# Reshaping a nanobody interface with archaeal Rpo11

The target is subunit Rpo11 of an archaeal DNA-directed RNA polymerase: MHINVIEDETKSFIAEFEDTDRSVVELIREKLADNKDVEFSSIERDHPEAKSMRLVVKSSKNAKSIVLKAIDDLQDEIKEISSQIPKK

The starting binder is a nanobody of 119 residues: EVQLVESGGGVVQPGGSLRLSCAASGSTSNLSVRAWYRQAPGKQRELVALILPTGSTESADSVKGRFTISRVNAKDTVYLQMNSLRPEDTALYYCYMLRFGSRSSLKYWGQGTLVTVSS

Predicted complex (target, then binder):
């Protein structure tokens, strides 16, 4: 997952995801859509087969912090279940 | 709510194969990690294999090379292909899915499907 910050203002954050599966970015957007402090969240692409996607977020609080928290939460959930894999 | 229904369990001889299926229904948006667990008599439930939203998979060392987890992108169905089955694979196999939620993930379990490997 490669993330390029396009816009970082107090209540507005735009991040570009490169080489990231659409399903991962959709999970993040859906979590943000359920957050009461998020006024707007969407995914934008230059075209349907574009390799990168932009996550656009407007919020009533610090947008960057909200987005980074959502990303961290997803990564933490993946780490937790992966740690349960039995090894020899 | 998400409901998981497993199928494909049964009795098979050592060296045989089975394919387990798990169909998800209900509010299936935001499903993230999908997995199979198993519980043998008298043992703790253990993670057998998982598939990430990216399609990347991981599996227990004891089943590597024999079991393959997969899913079909257009369906909320997860499979476990089990080859070269051994008596120690006898267990109740559970489908498991996480839904990535706004406060915390919700965890969903199927009822289990029994796999018996014996001659």
């Amino acid at each position: 997952m490669h993330i390029n910050v396009i816009e970082d203002e107090t209540k507005s954050f735009i991040a570009e995801f490169e080489d990231t599966d659409r399903s991962v970015v959709e999970l993040i957007r859906e979590k943000l859509a359920d957050n009461k402090d998020v006024e707007f969240s969407s995914i934008e692409r230059d075209h349907p087969e574009a390799k990168s996607m932009r996550l656009v977020v407007k919020s009533s609080k610090n947008a960057k912090s909200i987005v980074l928290k959502a990303i961290d939460d997803l990564q933490d959930e993946i780490k937790e279940i992966s740690s349960q894999i039995p090894k020899k | 709510e998400v409901q998981l229904v497993e199928s494909g369990g049964g009795v098979v001889q050592p060296g045989g194969s089975l394919r387990l299926s798990c169909a998800a229904s209900g509010s299936t948006s935001n499903l993230s990690v999908r997995a199979w667990y198993r519980q043998a008599p008298g043992k703790q439930r253990e993670l057998v294999a998982l598939i990430l939203p990216t399609g990347s998979t991981e599996s227990a060392d004891s089943v590597k090379g024999r079991f393959t987890i997969s899913r079909v992108n257009a369906k909320d169905t997860v499979y476990l292909q089990m080859n070269s089955l051994r008596p120690e694979d006898t267990a109740l196999y559970y489908c498991y899915m996480l839904r990535f939620g706004s406060r915390s993930s919700l965890k969903y379990w199927g009822q289990g499907t029994l796999v018996t490997v014996s001659s």

Residues are numbered sequentially along each chain, not by an antibody scheme. The structures and all effects on binding below are computed estimates, not measurements.

The site spans two helical stretches of the target, one carrying Leu27, Glu30 and Lys31, the other Leu74, Glu77, Ile78 and Ile81. It continues into the tail, from Ile85 to Lys88. The nanobody's three CDR loops meet the helices, while its framework lies along the tail. Every candidate makes its substitutions in the running best and is compared with it.

## The edges of the site

Ser102Glu, in CDR3, is predicted to make the binder far less sticky toward the target. The serine rests against the target's Asp34, and its backbone forms a hydrogen bond with the target's Lys31. With glutamate, no reliable binding arrangement emerges. A longer, negative side chain may be both crowded and repelled beside Asp34.

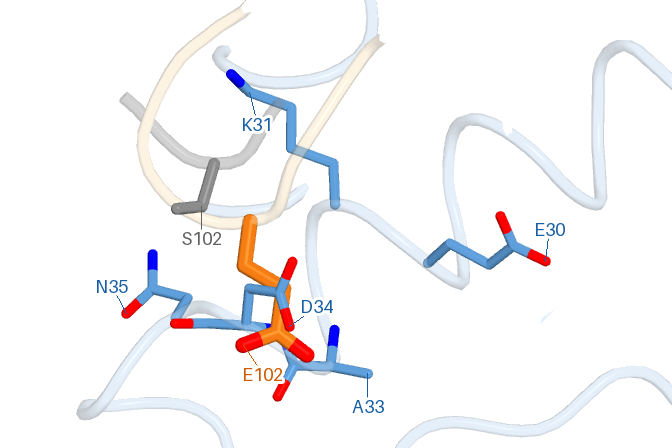
Ser102Glu, laid onto the earlier pose near target residues Glu30, Lys31 and Asp34, with the old side chain gray, the new one orange and the target's residues blue. These views use one predicted model apiece and draw its polar contacts as dashes; some don't hold up in repeat predictions, and the text doesn't count them.

Glu58Gln/Leu106Pro signals a possible gain in predicted affinity and becomes the running best. In CDR2, Gln58 keeps the glutamate's contact with the target's Ile85 and adds a hydrogen bond to its Ser82. A neutral amide plausibly suits this greasy neighborhood better than a charge. Position 106 in CDR3 makes no lasting target contact in either form, though proline could stiffen the loop. Neither substitution can be credited alone.

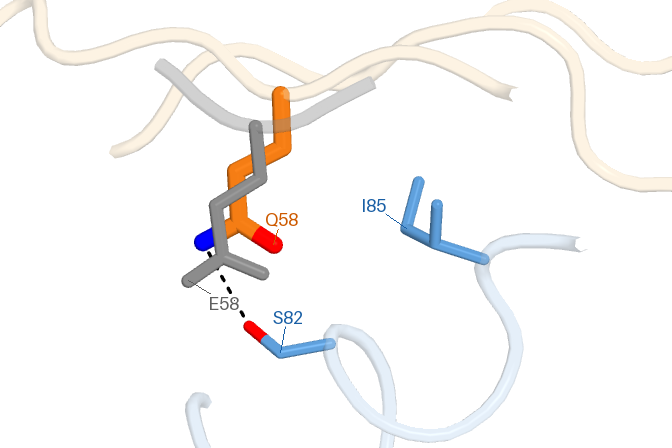
Glu58Gln with target residues Ser82 and Ile85.

## CDR1 and CDR3 across the helices

With Ser32Pro in place, the modelled binder engages the target far worse than the running best does. This CDR1 serine touches the target's Leu27 and hydrogen-bonds to its Glu77. Proline lacks the hydroxyl and restricts the backbone, and either change might explain why no dependable pose is found.

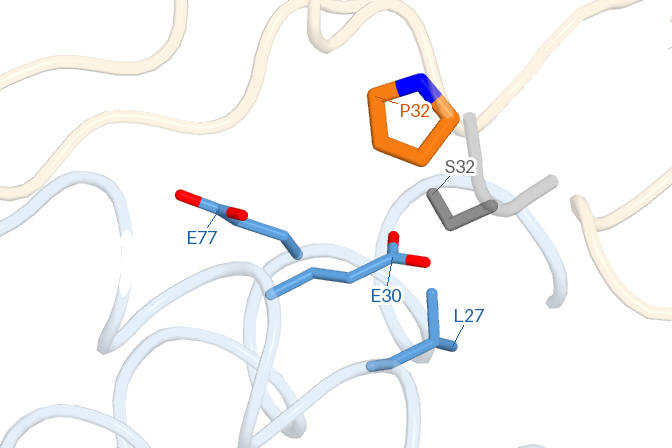
Ser32Pro with target residues Leu27, Glu30 and Glu77.

Ser59Val/Phe100Asn leaves the binder much less sticky in the prediction, again without a credible pose. Ser59 in CDR2 only grazes the target's Ile85, whereas Phe100 in CDR3 bridges both helices through the target's Leu27, Lys31, Asp73 and Leu74. Exchanging that broad ring for a small amide is the likelier cause, although the pairing prevents a firm assignment.

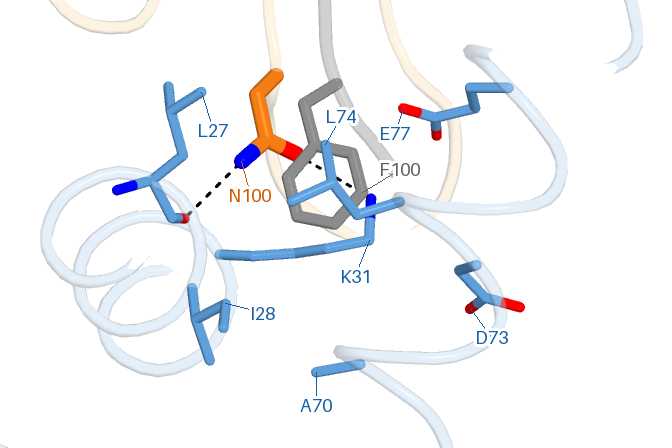
Phe100Asn among target residues including Leu27, Lys31, Asp73 and Leu74.

Asn30Ser/Tyr96Met registers as a possible gain in computed affinity and is carried forward. In CDR1, Ser30 gives up the asparagine's hydrogen bonds to the target's Glu30 and Asp34. In CDR3, Met96 lies against the target's Ile81, as tyrosine did. The pose shifts: the binder's Leu31 settles onto the target's Glu26, Leu27 and Glu30, while its Ser32 and Leu52 lose contacts. The new packing may outweigh the lost bonds, but each substitution's share is unknown.

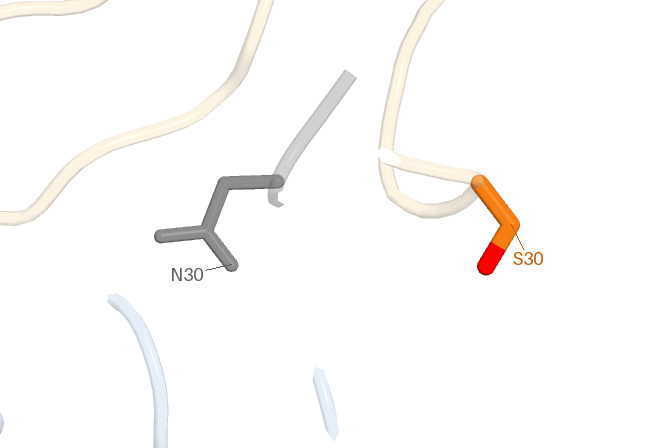
Asn30Ser, with the old binder laid onto the new pose and no target residue near enough to draw.

With Leu98Arg/Arg103Gly, predicted engagement falls far below the running best, and no trustworthy complex forms. Both original CDR3 residues merely brush the target, Leu98 at Glu77 and Arg103 at Asp34, so their contacts explain little. Arginine may be too bulky at 98, or glycine may loosen the loop.

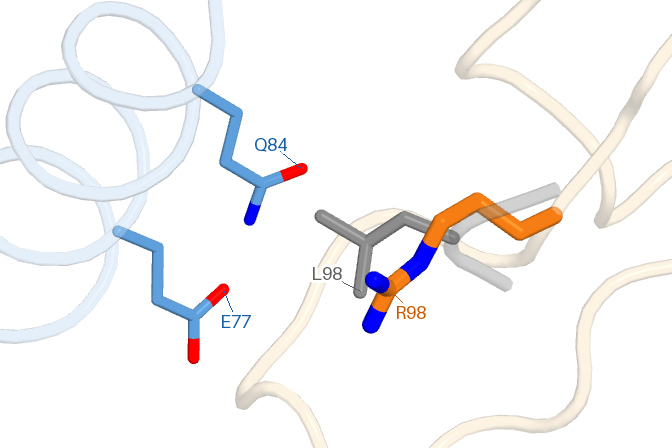
Leu98Arg with target residues Glu77 and Gln84.

## The margins of CDR1 and CDR2

Leu31Val/Gln58Thr is expected to render the binder far less sticky. Val31 keeps the leucine's partners on the target and adds Ser23. Thr58 still touches the target's Ile85 but loses the hydrogen bond to its Ser82. New hydrogen bonds also appear elsewhere, so the contacts do not readily explain so large a drop. Shorter side chains that branch near the backbone may simply fit less snugly.

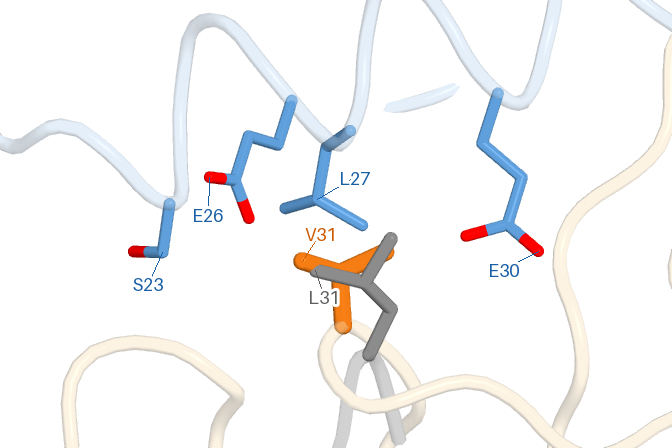
Leu31Val with target residues Ser23, Glu26, Leu27 and Glu30.

Thr54Arg raises a flag for a large loss of predicted affinity. The CDR2 threonine sits against the target's Asp21, which might seem to invite a positive charge. Yet arginine only skims the target's Asp21, Ser23 and Val24 and forms no salt bridge. The binder's Leu31 also loses its packing on the first helix, suggesting that the long side chain disturbs how the loops sit.

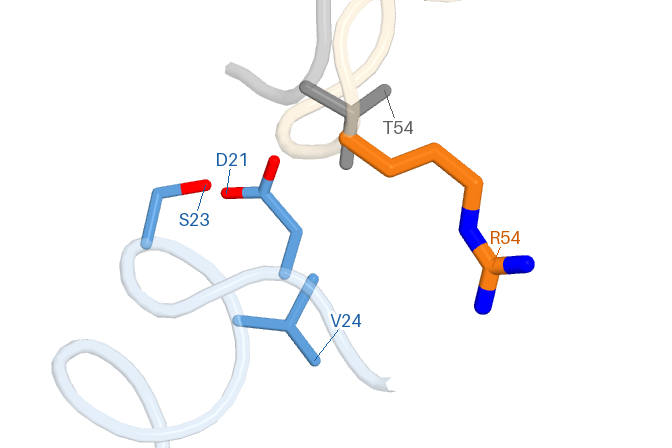
Thr54Arg with target residues Asp21, Ser23 and Val24.

## The surface around the target's Ile81

With Met96Phe, the binder is modelled to engage the target better, and this candidate becomes the running best. Both side chains contact the target's Ile81, but the neighbors now pack more extensively: the binder's Tyr37, Leu47 and Leu50 gain contacts with the target's Gln84, Ile81 and Ser82, respectively. A rigid, nonpolar ring probably organizes this patch better than flexible methionine. The gain comes even though the binder's Gln58 loses its hydrogen bond.

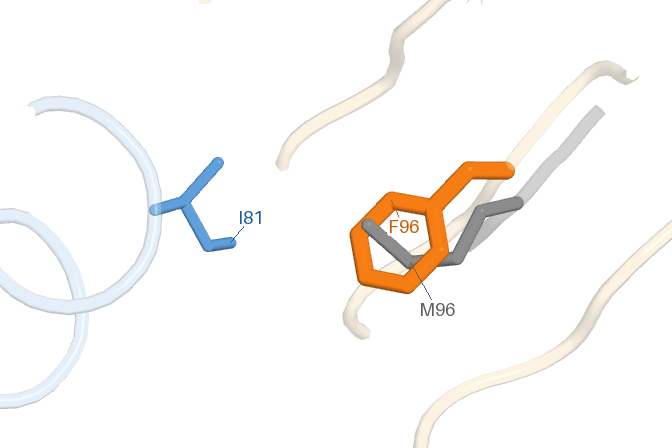
Met96Phe with target residue Ile81.

Phe96Tyr/Pro106Ala makes for a far less sticky binder in the prediction. Tyr96 still meets the target's Ile81, and position 106 still has no stable partner. The binder's Gln58 regains its bond to the target's Ser82, but its Leu50 loses that same partner, and its Ser102 loses contacts near the first helix. An ill-placed hydroxyl, a more flexible CDR3, or both could be responsible.

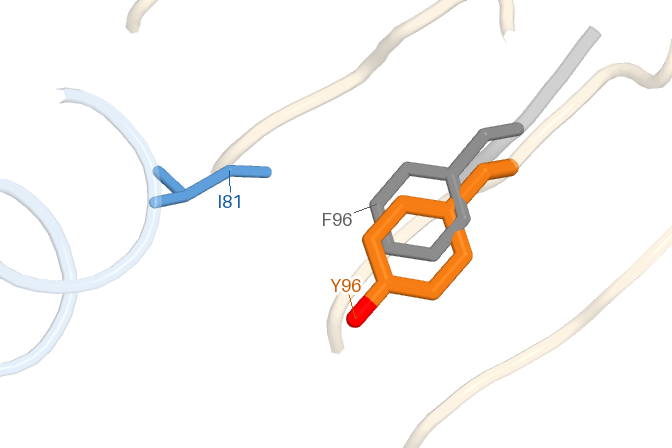
Phe96Tyr with target residue Ile81.

## The loops beside the first helix

Ser102Arg points to a possible loss of predicted affinity. In the running best, the serine touches the target's Lys31 and hydrogen-bonds to its Asp34. Arginine instead lies across the target's Glu30, Ala33 and Asp34 without a salt bridge, and the binder's Gly101 loses its backbone bond to the target's Lys31. Since both charges fare poorly here, size and fit probably matter more than charge.

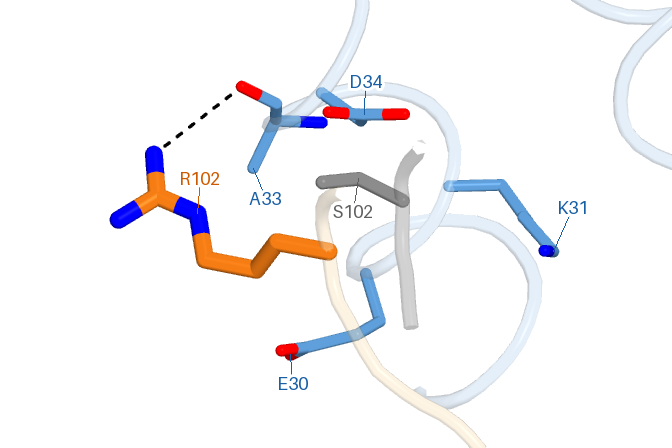
Ser102Arg with target residues Glu30, Lys31, Ala33 and Asp34.

With Pro53Thr/Leu98Val, computed engagement is worse than for the running best. In CDR2, Thr53 trades the proline's packing on the target's Leu27 for a hydrogen bond to its Ser23. Val98 keeps contact with the target's Ile81 and adds Glu77. Further hydrogen bonds appear, but the binder's Leu31 loses part of its packing and its Phe100 leaves the target's Ile78. The polar gains apparently fail to repay the nonpolar losses.

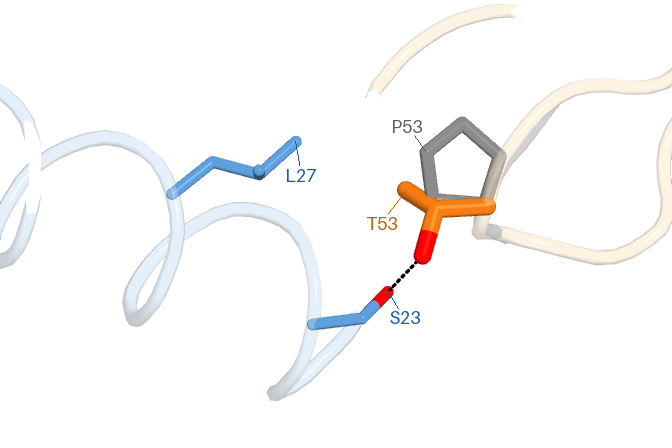
Pro53Thr with target residues Ser23 and Leu27.

Ser102Arg/Ser105Thr is predicted to leave the binder far less sticky. Arg102 now approaches the target's Arg29, a like charge. Thr105 keeps the serine's hydrogen bond to the target's Glu77 but not the one to its Lys31. The binder's Gly101 again loses its backbone bond, and its Lys107 loses a salt bridge to the target's Glu80. The drop exceeds that of Ser102Arg alone, suggesting that threonine adds a cost in this setting.

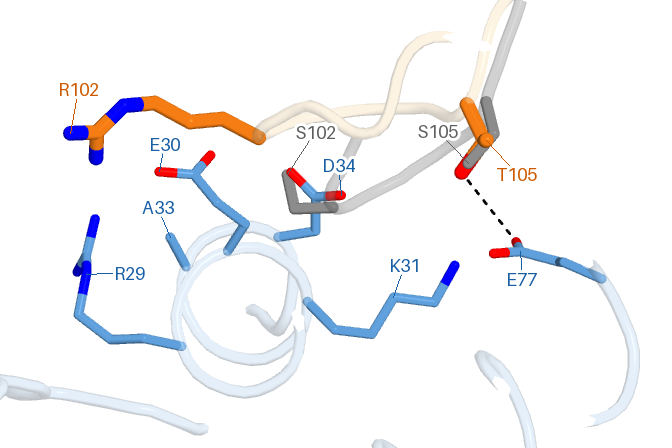
Ser102Arg/Ser105Thr with target residues including Arg29, Lys31, Asp34 and Glu77.

Pro53Lys signals a steep loss of predicted affinity, with no convincing pose. Proline offers the target's Leu27 a compact nonpolar ring and constrains CDR2. Lysine, like threonine before it, presumably supplies neither the same surface nor the same rigidity.

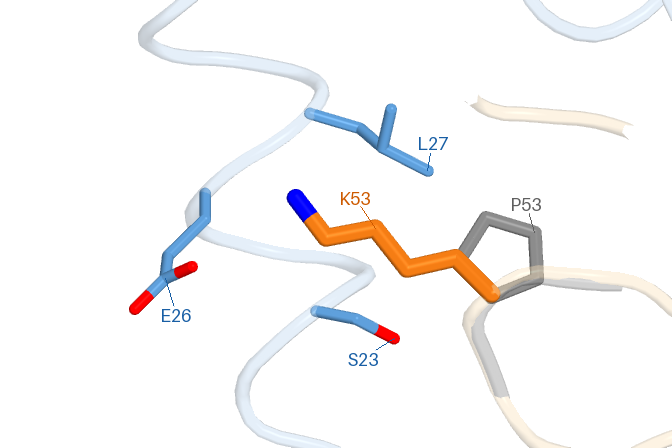
Pro53Lys, laid onto the earlier pose, with target residues Ser23, Glu26 and Leu27.

With Ser102Val, the target is engaged far worse in the model. Valine touches the target's Lys31, Asp34 and Asn35, but its side chain cannot hydrogen-bond to Asp34. The binder's Ser105 also loses its bond to the target's Lys31. Taken with glutamate and arginine, this suggests that the position needs a side chain that is both small and polar.

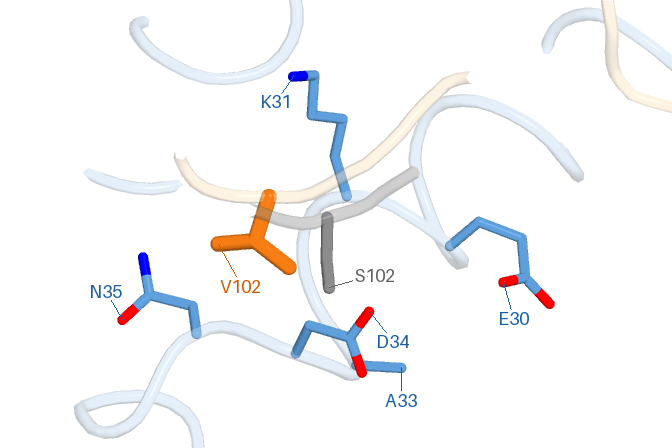
Ser102Val with target residues including Lys31, Asp34 and Asn35.

## The leucines on the second helix

Leu50Ile/Leu98Gln is expected to make the binder much less sticky and yields no reliable complex. Leu50 in CDR2 covers the target's Ile81, Ser82 and Ile85, and Leu98 also rests on Ile81. Isoleucine changes the shape of this nonpolar patch while glutamine makes it more polar, and either could disrupt it.

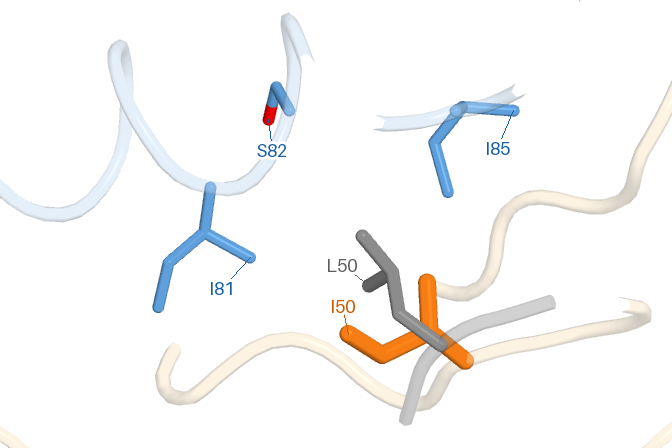
Leu50Ile with target residues Ile81, Ser82 and Ile85.

## What the target wants

The best design overall is the Met96Phe candidate, which differs from the start by Asn30Ser/Glu58Gln/Tyr96Phe/Leu106Pro. It is predicted to bind far better than the starting nanobody, with a confidently modelled interface.

Its sequence is: EVQLVESGGGVVQPGGSLRLSCAASGSTSSLSVRAWYRQAPGKQRELVALILPTGSTQSADSVKGRFTISRVNAKDTVYLQMNSLRPEDTALYYCFMLRFGSRSSPKYWGQGTLVTVSS

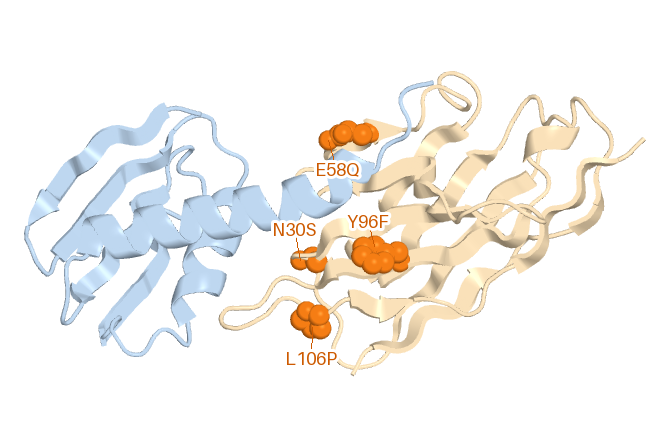
The final complex, with the target pale blue, the binder pale orange and the side chains that differ from the start as orange spheres.

The predictions favor a nonpolar core over the target's Ile81 and Ile85, built from the binder's Val33, Leu47, Leu50, Phe96 and Leu98. At position 96, phenylalanine is preferred to methionine. The target's Leu27 anchors a second patch, covered by the binder's Leu31, Pro53 and Phe100, with that last ring reaching across to the other helix.

Around these patches, the favored design keeps compact residues at binder positions 54 (threonine), 102 and 105 (both serine). Its Gly101, Ser102 and Ser105 hydrogen-bond to the target's Lys31, Asp34 and Glu77, and its Lys107 pairs with the target's Glu80. Its Asp61 holds the target's tail through a backbone bond to Pro86. Gln58 and Pro106 accompany the better binders, though neither is tested alone.

The predictions argue against long charged side chains at binder positions 53, 54 and 102, even beside acidic target residues, and against valine at 102 or proline at 32. They also discourage making the nonpolar patches more polar, or trading their packing for extra hydrogen bonds.